# Swapping side chains on a minibinder for shikimate kinase

The target is shikimate kinase from Nocardioides psychrotolerans.

Target sequence: MVLIGTMGVGKSSVAAALAGLLTTRGIPHARLDLDDVRRAWPAPADDPFHFALTTQNLSCLSTSFVRSGAEPLVLAGVIETRSGLATFSAAIDMPLTVCRLTASPDVLRRRLTARHLDDDEALRWHLARAPELDRILDAALLEACSVDVSTSTVSAAARDVARVVGWLQHPAC

Starting binder sequence: SDEEEIERLLSLIRAALRAGDFPELFRLADEYIVVVRRSGDGAEERKEKLKDILRQMARAAKAQGDYSTGDRAYLFIDWINKN

Structure prediction before any mutation:
């Protein structure tokens, strides 16, 4: 399963809370943030976002986690295209169930403002980028389900994700 | 000297920003950070100078409808902050 959504929606926090629910239920699992597997320098000029490295690390890490006994894999990150989704799904050798987190523009603005209090230039850039990325995700229609987290606590959002993805039917992948 | 190389690269980076040559700016920034990190002295101030230029590049690229350059710039800023 992968949690997607624009910047400021809380993907990583909800993924952590979802993993916490799995721990409480005694379900062996692994959690991975897509940004953590591409944090390398320098990036190639023809692959500035490390798409190839991300794909390779997903293949290696998913295999390792499954071998250690993980049943579900909880992924969080930005996937903008169906071709990107297909590539990552092939790398882990099974389809990804995509759940999109959404939030109102006011909630996104508030969360981004809190994150960038000490950097006005970064704040202005992220406030402009978040709705652009949200429109890209609207058009791409990658998700099998979505959860609006505008008025939810992180714990409530994680429970809603578990419910809408049919967690008891979710394969370890 | 590393000081002279840092000043030379910074001048070239500022020129690339003015010219809107963002691929060249990224290439020069990669060289700049290598020299800054090995020099040690004043490294944090010089990292802040580069990050400010990267933010300016993101703004300039966005004004042309290019969010991809800004996405790349903020990934580099994040890497600099952690290294």
């Amino acid at each position: 399963m992968v949690l997607i959504g624009t910047m400021g929606v809380g993907k990583s926090s909800v993924a952590a809370a979802l993993a916490g629910l799995l721990t409480t239920r005694g379900i062996p699992h692994a959690r991975l943030d897509l940004d953590d597997v591409r944090r390398a320098w320098p990036a190639p000029a023809d692959d500035p976002f490390h798409f190839a490295l991300t794909t390779q690390n997903l293949s290696c890490l998913s295999t390792s986690f499954v071998r250690s006994g993980a049943e579900p894999l909880v992924l969080a990150g930005v996937i903008e295209t169906r071709s990107g989704l297909a590539t990552f799904s092939a790398a882990i050798d099974m389809p990804l169930t995509v759940c999109r987190l959404t939030a109102s523009p006011d909630v996104l603005r508030r969360r981004l403002t809190a994150r960038h209090l000490d950097d006005d230039e970064a704040l202005r850039w992220h406030l402009a980028r978040a709705p652009e990325l949200d429109r890209i995700l609207d058009a791409a229609l990658l998700e099998a389900c979505s959860v609006d987290v505008s008025t939810s606590t992180v714990s409530a959002a994680a429970r809603d994700v578990a419910r809408v993805v049919g967690w008891l039917q979710h394969p370890a992948c | 000297s590393d000081e002279e190389e840092i000043e030379r690269l910074l001048s070239l980076i500022r020129a690339a920003l003015r010219a809107g040559d963002f691929p060249e700016l990224f290439r020069l920034a990669d060289e700049y950070i290598v020299v800054v990190r090995r020099s040690g002295d004043g490294a944090e101030e010089r990292k802040e100078k580069l990050k400010d230029i990267l933010r300016q590049m993101a703004r300039a690229a966005k004004a042309q409808g290019d969010y991809s350059t800004g996405d790349r710039a903020y990934l580099f800023i994040d890497w600099i902050n952690k290294n």

The structures and binding effects described here all come from computation, so treat them as plausible estimates that no experiment has measured.

Step 1. Swapping Y67W and K82Q together in the binder greatly reduces predicted binding. Both sit in the binder's helix 4, where Y67 lies against target W125, A128, R129 and E132, and K82 rests on target R39 despite their shared positive charge. A larger ring and one less repulsion sound helpful, but the variant has no reliable placement on the target, so we cannot tell which swap is responsible. The starting design remains the parent sequence, the one on which the next swaps are made.

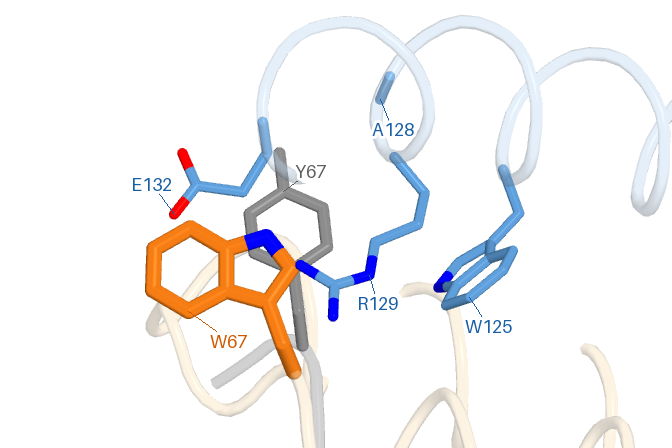
Binder swap Y67W overlaid on the earlier pose, with the old side chain gray, the new one orange and target W125, A128, R129 and E132 blue. In every panel, a dashed line is a polar contact in that particular model; the text goes by what most predictions agree on, which may be fewer bonds.

Step 2. The pair R55E and F76N is predicted to impair binding severely. In the parent sequence, R55 of helix 3 forms a salt bridge with target D119 and leans on E121, while F76 of helix 4 only grazes target W41. The model cannot settle on a pose for the variant. Placing a negative charge beside two acidic residues is a likely cause, though losing the phenylalanine could also matter. Both swaps are dropped.

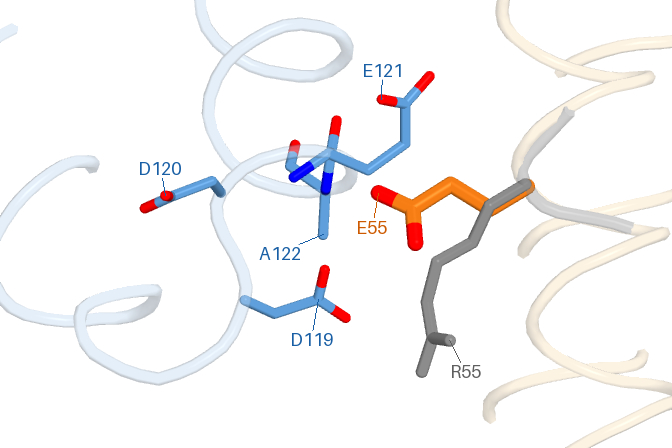
R55E overlaid on the earlier pose, beside target D119, D120, E121 and A122.

Step 3. With L75M alone, predicted binding is reduced. Binder L75, in helix 4, sits against target R38 and F49. Methionine is also hydrophobic, but it is unbranched and more flexible, and may fill this spot less firmly. The variant's pose is too uncertain to check that idea, and leucine stays.

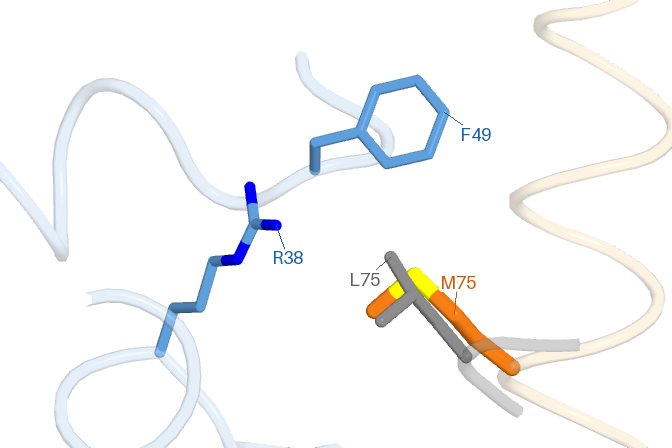
L75M with target R38 and F49.

Step 4. S68T is predicted to improve binding. The serine in helix 4 hardly reaches target F49, whereas threonine makes proper contact with it. Threonine keeps the hydroxyl and adds a methyl group, which probably supplies a little nonpolar surface for the ring to rest on. This variant becomes the parent sequence.

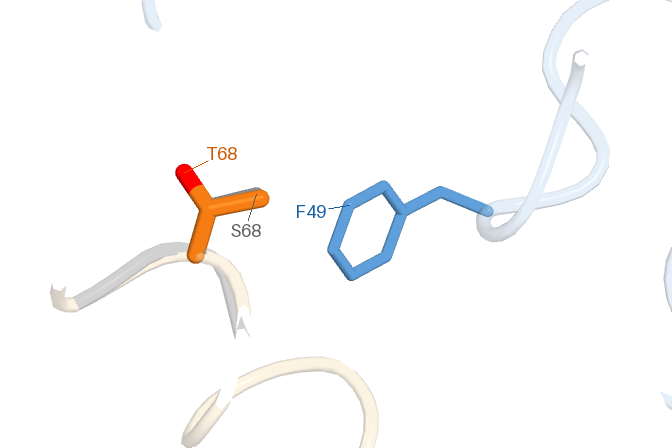
S68T next to target F49.

Step 5. L75M, now made alongside T68, sharply reduces predicted binding. The leucine's contacts with target R38 and F49 again give way to a complex that cannot be placed with confidence. Better packing at nearby position 68 evidently does not compensate, and the swap is discarded.

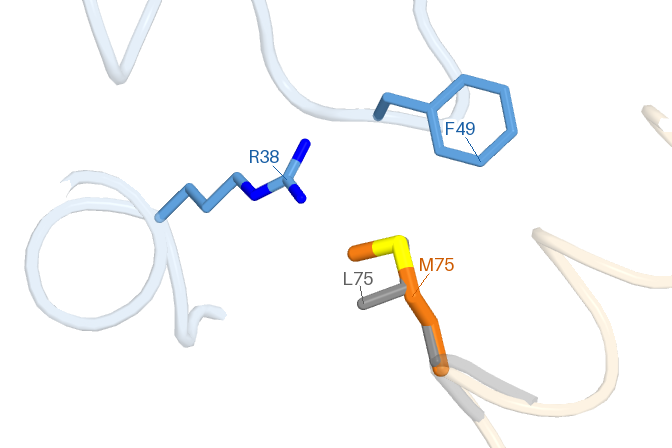
L75M shown against target R38 and F49.

Step 6. Predicted binding is much reduced by D30T with R72W. Binder D30, in helix 2, touches target W41 and hydrogen-bonds to it, while R72 of helix 4 lies along target P48 and F49. The shorter reach of threonine may break the hydrogen bond, and tryptophan may be too bulky for that loop. With no dependable pose these remain guesses, and neither swap is kept.

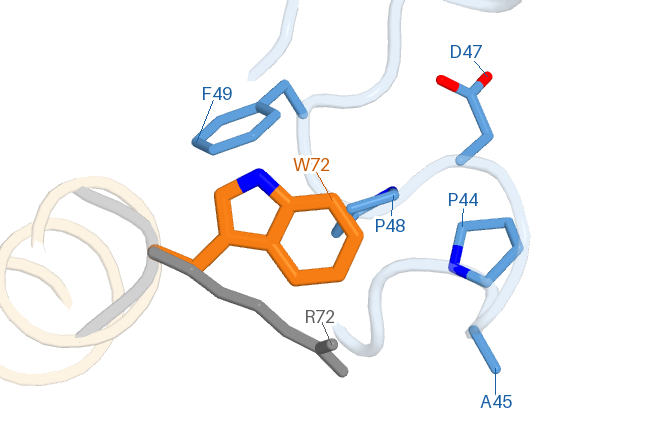
R72W overlaid on the earlier pose, near target P44, A45, D47, P48 and F49.

Step 7. When R55K is combined with Y67W, predicted binding is improved. Lysine preserves the positive charge, the salt bridge to target D119 and the contact with E121. In this parent sequence Y67 touches target A128, R129 and E132, and the broader tryptophan also reaches W125. Either swap could supply the gain, but we do learn that W67 can be accommodated, which shifts suspicion in step 1 toward K82Q. Both swaps enter the parent sequence.

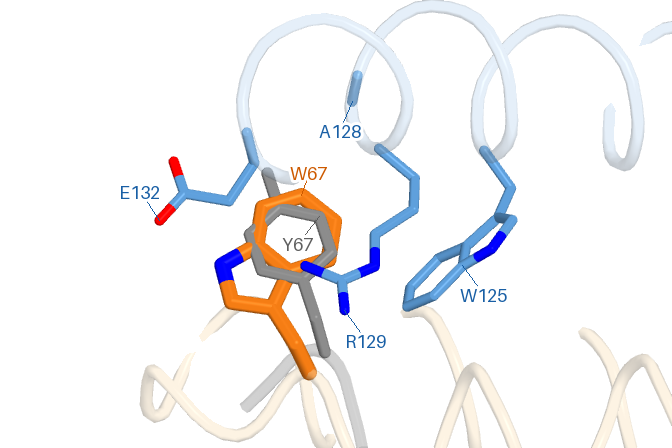
Y67W against target W125, A128, R129 and E132.

Step 8. The reversal W67Y leaves predicted binding essentially unchanged. Tyrosine holds on to target R129 and E132 but lets go of W125 and A128, and elsewhere binder I33 loses contact with target W41. A smaller footprint therefore need not cost much. Since K55 is still present, this hints that R55K contributed much of the previous gain. The parent sequence retains W67.

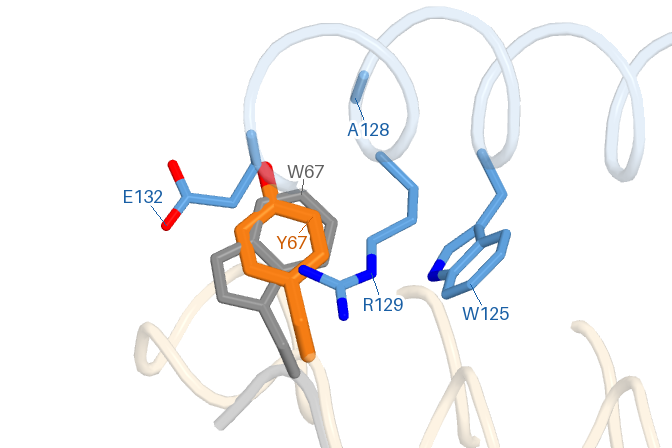
W67Y with target W125, A128, R129 and E132.

Step 9. Together, I33V and L75M are predicted to impair binding heavily. Valine is a carbon shorter than isoleucine, and from helix 2 it now only brushes target W41. M75 touches target R38 and F49 just as leucine does. The lost W41 contact is the visible change, yet step 8 loses it without penalty, and L75M has been costly on its own, so the contacts do not settle the cause. The pair is set aside.

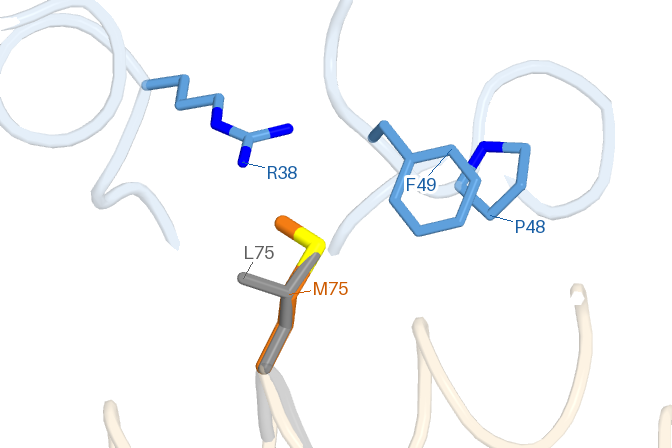
L75M among target R38, P48 and F49.

Step 10. K62Y with W67Y brings a large reduction in predicted binding. In the parent sequence, K62 of helix 3 and W67 both touch target W125, but the variant yields no trustworthy pose. Because W67Y alone is neutral, K62Y is the likelier cause, perhaps because a rigid ring crowds a place where lysine can bend away. The parent sequence stays as it is.

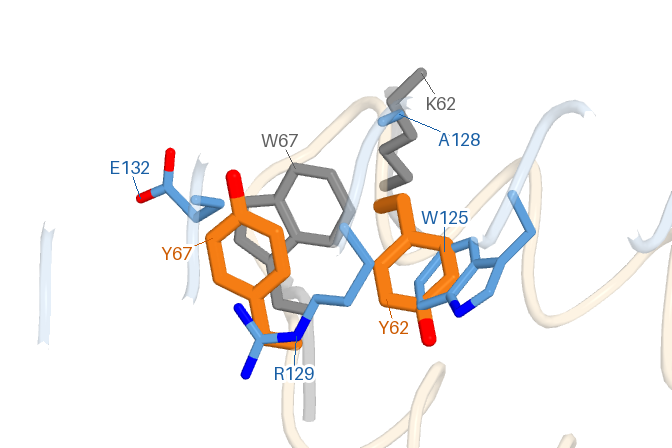
K62Y and W67Y overlaid on the earlier pose, with target W125, A128, R129 and E132.

Step 11. K62G with L75M is predicted to improve binding. Glycine gives up the lysine's contact with target W125 and makes no lasting one of its own. M75 keeps the contacts with target R38 and F49, and binder I33 comes away from target W41. None of this explains a gain. Removing the side chain at 62 may let helix 3 settle closer to W125, which would fit the trouble with tyrosine there, but K62G is never tested alone. Both swaps are carried into the parent sequence, a reminder that the effect of a swap like L75M can depend on its company.

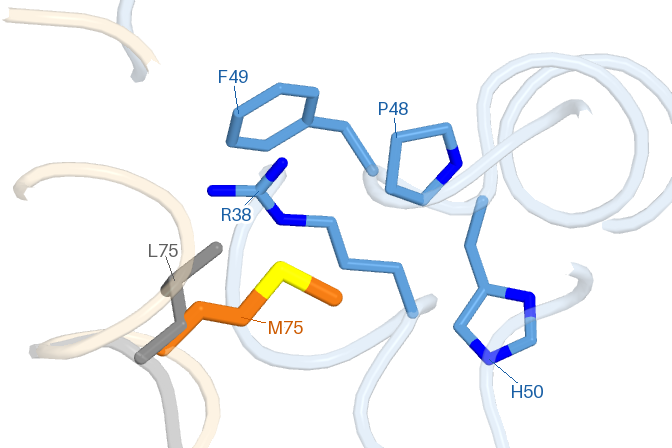
L75M with target R38, P48, F49 and H50.

Step 12. Predicted binding is strongly reduced by D71N and R72Q, which neutralize two neighbors in helix 4. N71 still touches target F49, and Q72 still touches target P48 and F49. What disappears is the salt bridge from D71 to target R129, along with its unfavorable closeness to target E80. The bridge seems worth more than the repulsion costs, although losing the arginine may contribute too. Both charged residues stay.

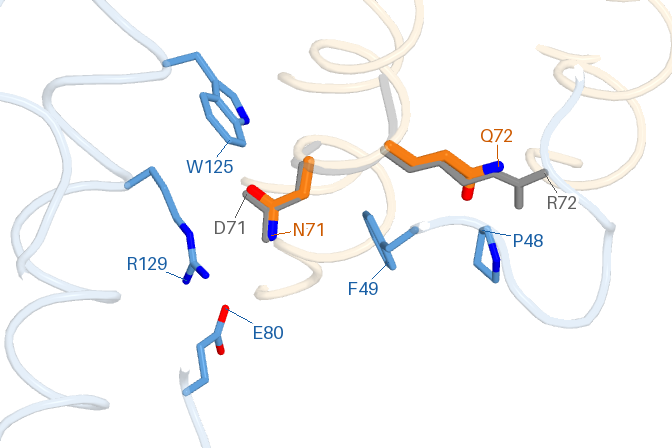
D71N and R72Q near target P48, F49, E80, W125 and R129.

Step 13. The swaps D30Q and Y74W are predicted to impair binding. Q30 remains against target W41 but loses the aspartate's hydrogen bond. In helix 4, Y74 nestles against target A122, W125 and H126, whereas tryptophan trades H126 for E121. Either the missing bond or the shifted ring could account for the decline, and neither swap goes forward.

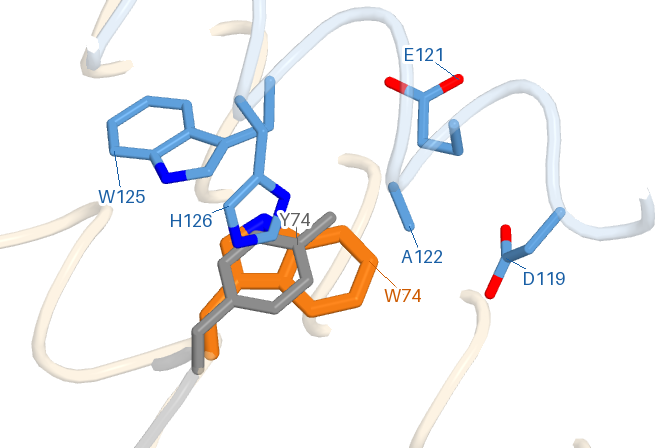
Y74W beside target D119, E121, A122, W125 and H126.

Step 14. With Y74I and N83E, predicted binding is reduced by a wide margin. Binder N83, at the chain's end, has only a glancing contact with target R39, so a glutamate might be expected to attract that arginine. However, isoleucine lacks the flat ring that Y74 presents to target A122, W125 and H126, which is plausibly the greater loss. The pose is too uncertain to confirm this, and both swaps are abandoned.

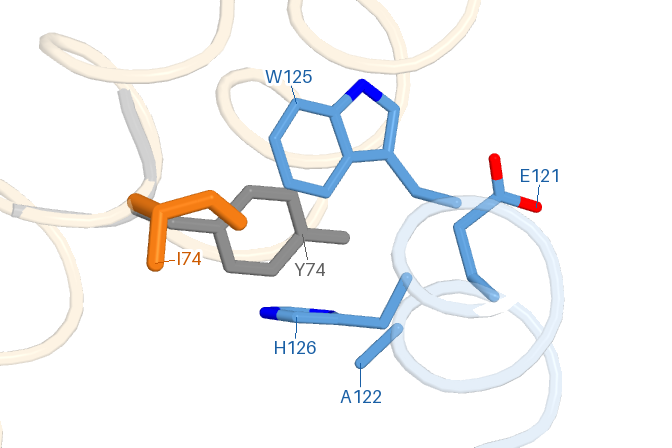
Y74I overlaid on the earlier pose, with target E121, A122, W125 and H126.

Step 15. R72Y on its own reduces predicted binding. Tyrosine touches target P48 and F49 just as arginine does, so the contacts offer no explanation. Tryptophan and glutamine also appear here in poorer designs, suggesting that the charge or the long, flexible shape of arginine matters. R72 is retained.

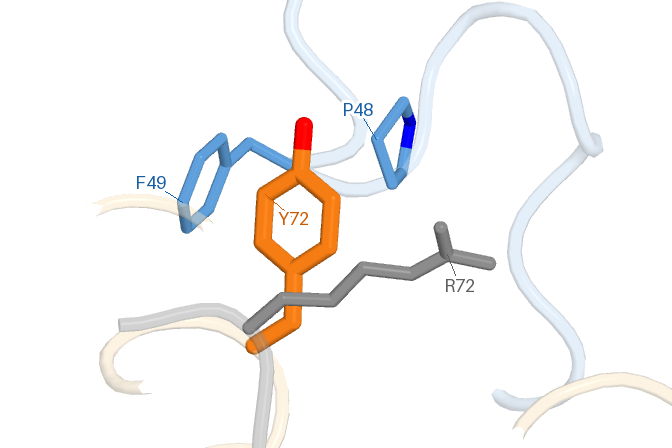
R72Y against target P48 and F49.

Step 16. Y74S paired with K82G is predicted to impair binding substantially. Serine leaves target A122 and H126 and scarcely reaches W125. Glycine removes the like-charge encounter with target R39, but the salt bridge from binder D78 to R39 vanishes too. The emptied tyrosine site probably matters, and glycine may also loosen the end of helix 4. The parent sequence keeps Y74 and K82.

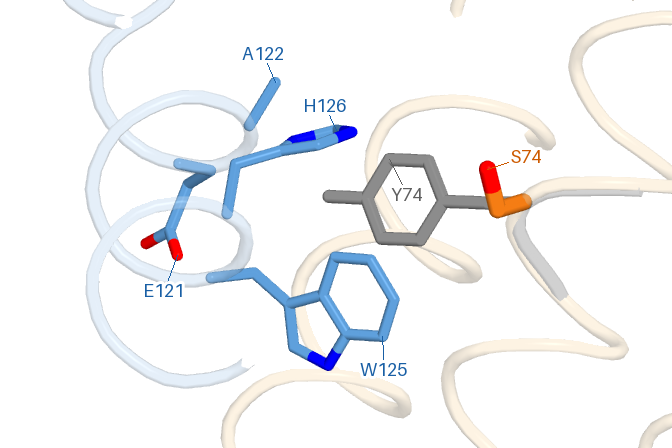
Y74S with target E121, A122, W125 and H126.

Step 17. After V34I and K55Q, predicted binding is far lower. Binder V34, in helix 2, sits against target W41, and K55 pairs with target D119 while touching E121. The variant has no convincing pose. Glutamine cannot form the salt bridge, consistent with a need for positive charge here, though isoleucine might also crowd W41. Neither swap is adopted.

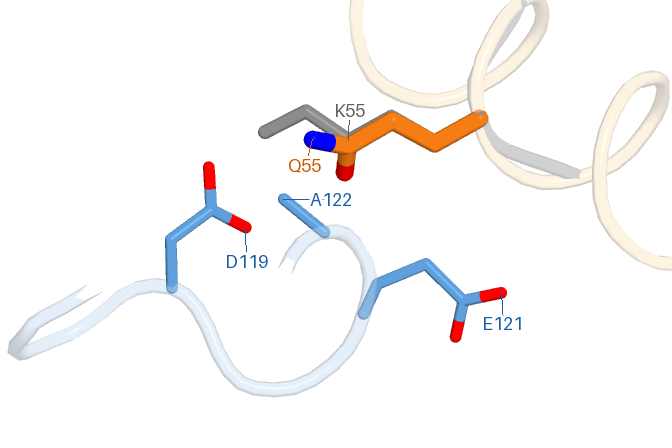
K55Q overlaid on the earlier pose, beside target D119, E121 and A122.

The best design is the one from step 11, carrying R55K, K62G, Y67W, S68T and L75M. Its predicted binding is greatly improved over the start, and its interface is modelled with confidence.

Final binder sequence: SDEEEIERLLSLIRAALRAGDFPELFRLADEYIVVVRRSGDGAEERKEKLKDILKQMARAAGAQGDWTTGDRAYMFIDWINKN

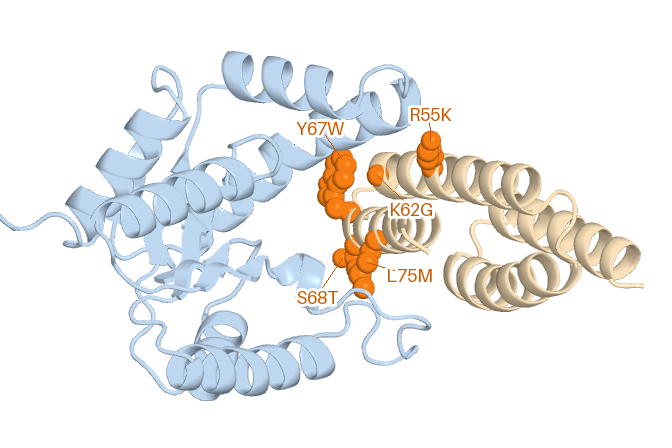
The whole final complex, with the target pale blue, the binder pale orange and the side chains that differ from the start as orange spheres.

For this target, the predictions favor a binder that packs around the exposed aromatics W41, F49 and W125 and pairs with the charges nearby. Against target W125 and its helix, they favor tyrosine at binder position 74 and either tryptophan or tyrosine at 67. In the final model, binder A58 also touches W125 and makes a backbone hydrogen bond to it, with glycine close by at 62. Around target F49, the preferences are threonine at 68, arginine at 72 and a hydrophobic residue at 75, where methionine does well only alongside G62. Target W41 is met by binder V34, W79 and the hydrogen-bonding D30.

The favored charges are positive at binder 55 and 59, facing target D119 and E121, and negative at 71 and 78, facing target R129 and R39. The predictions argue against removing the charge at 55 or 71, putting an aromatic ring at 62 or 72, and replacing D30 or Y74, although most of that evidence comes from paired swaps. They also give no support for swapping D71 or K82 merely to relieve a like-charge contact.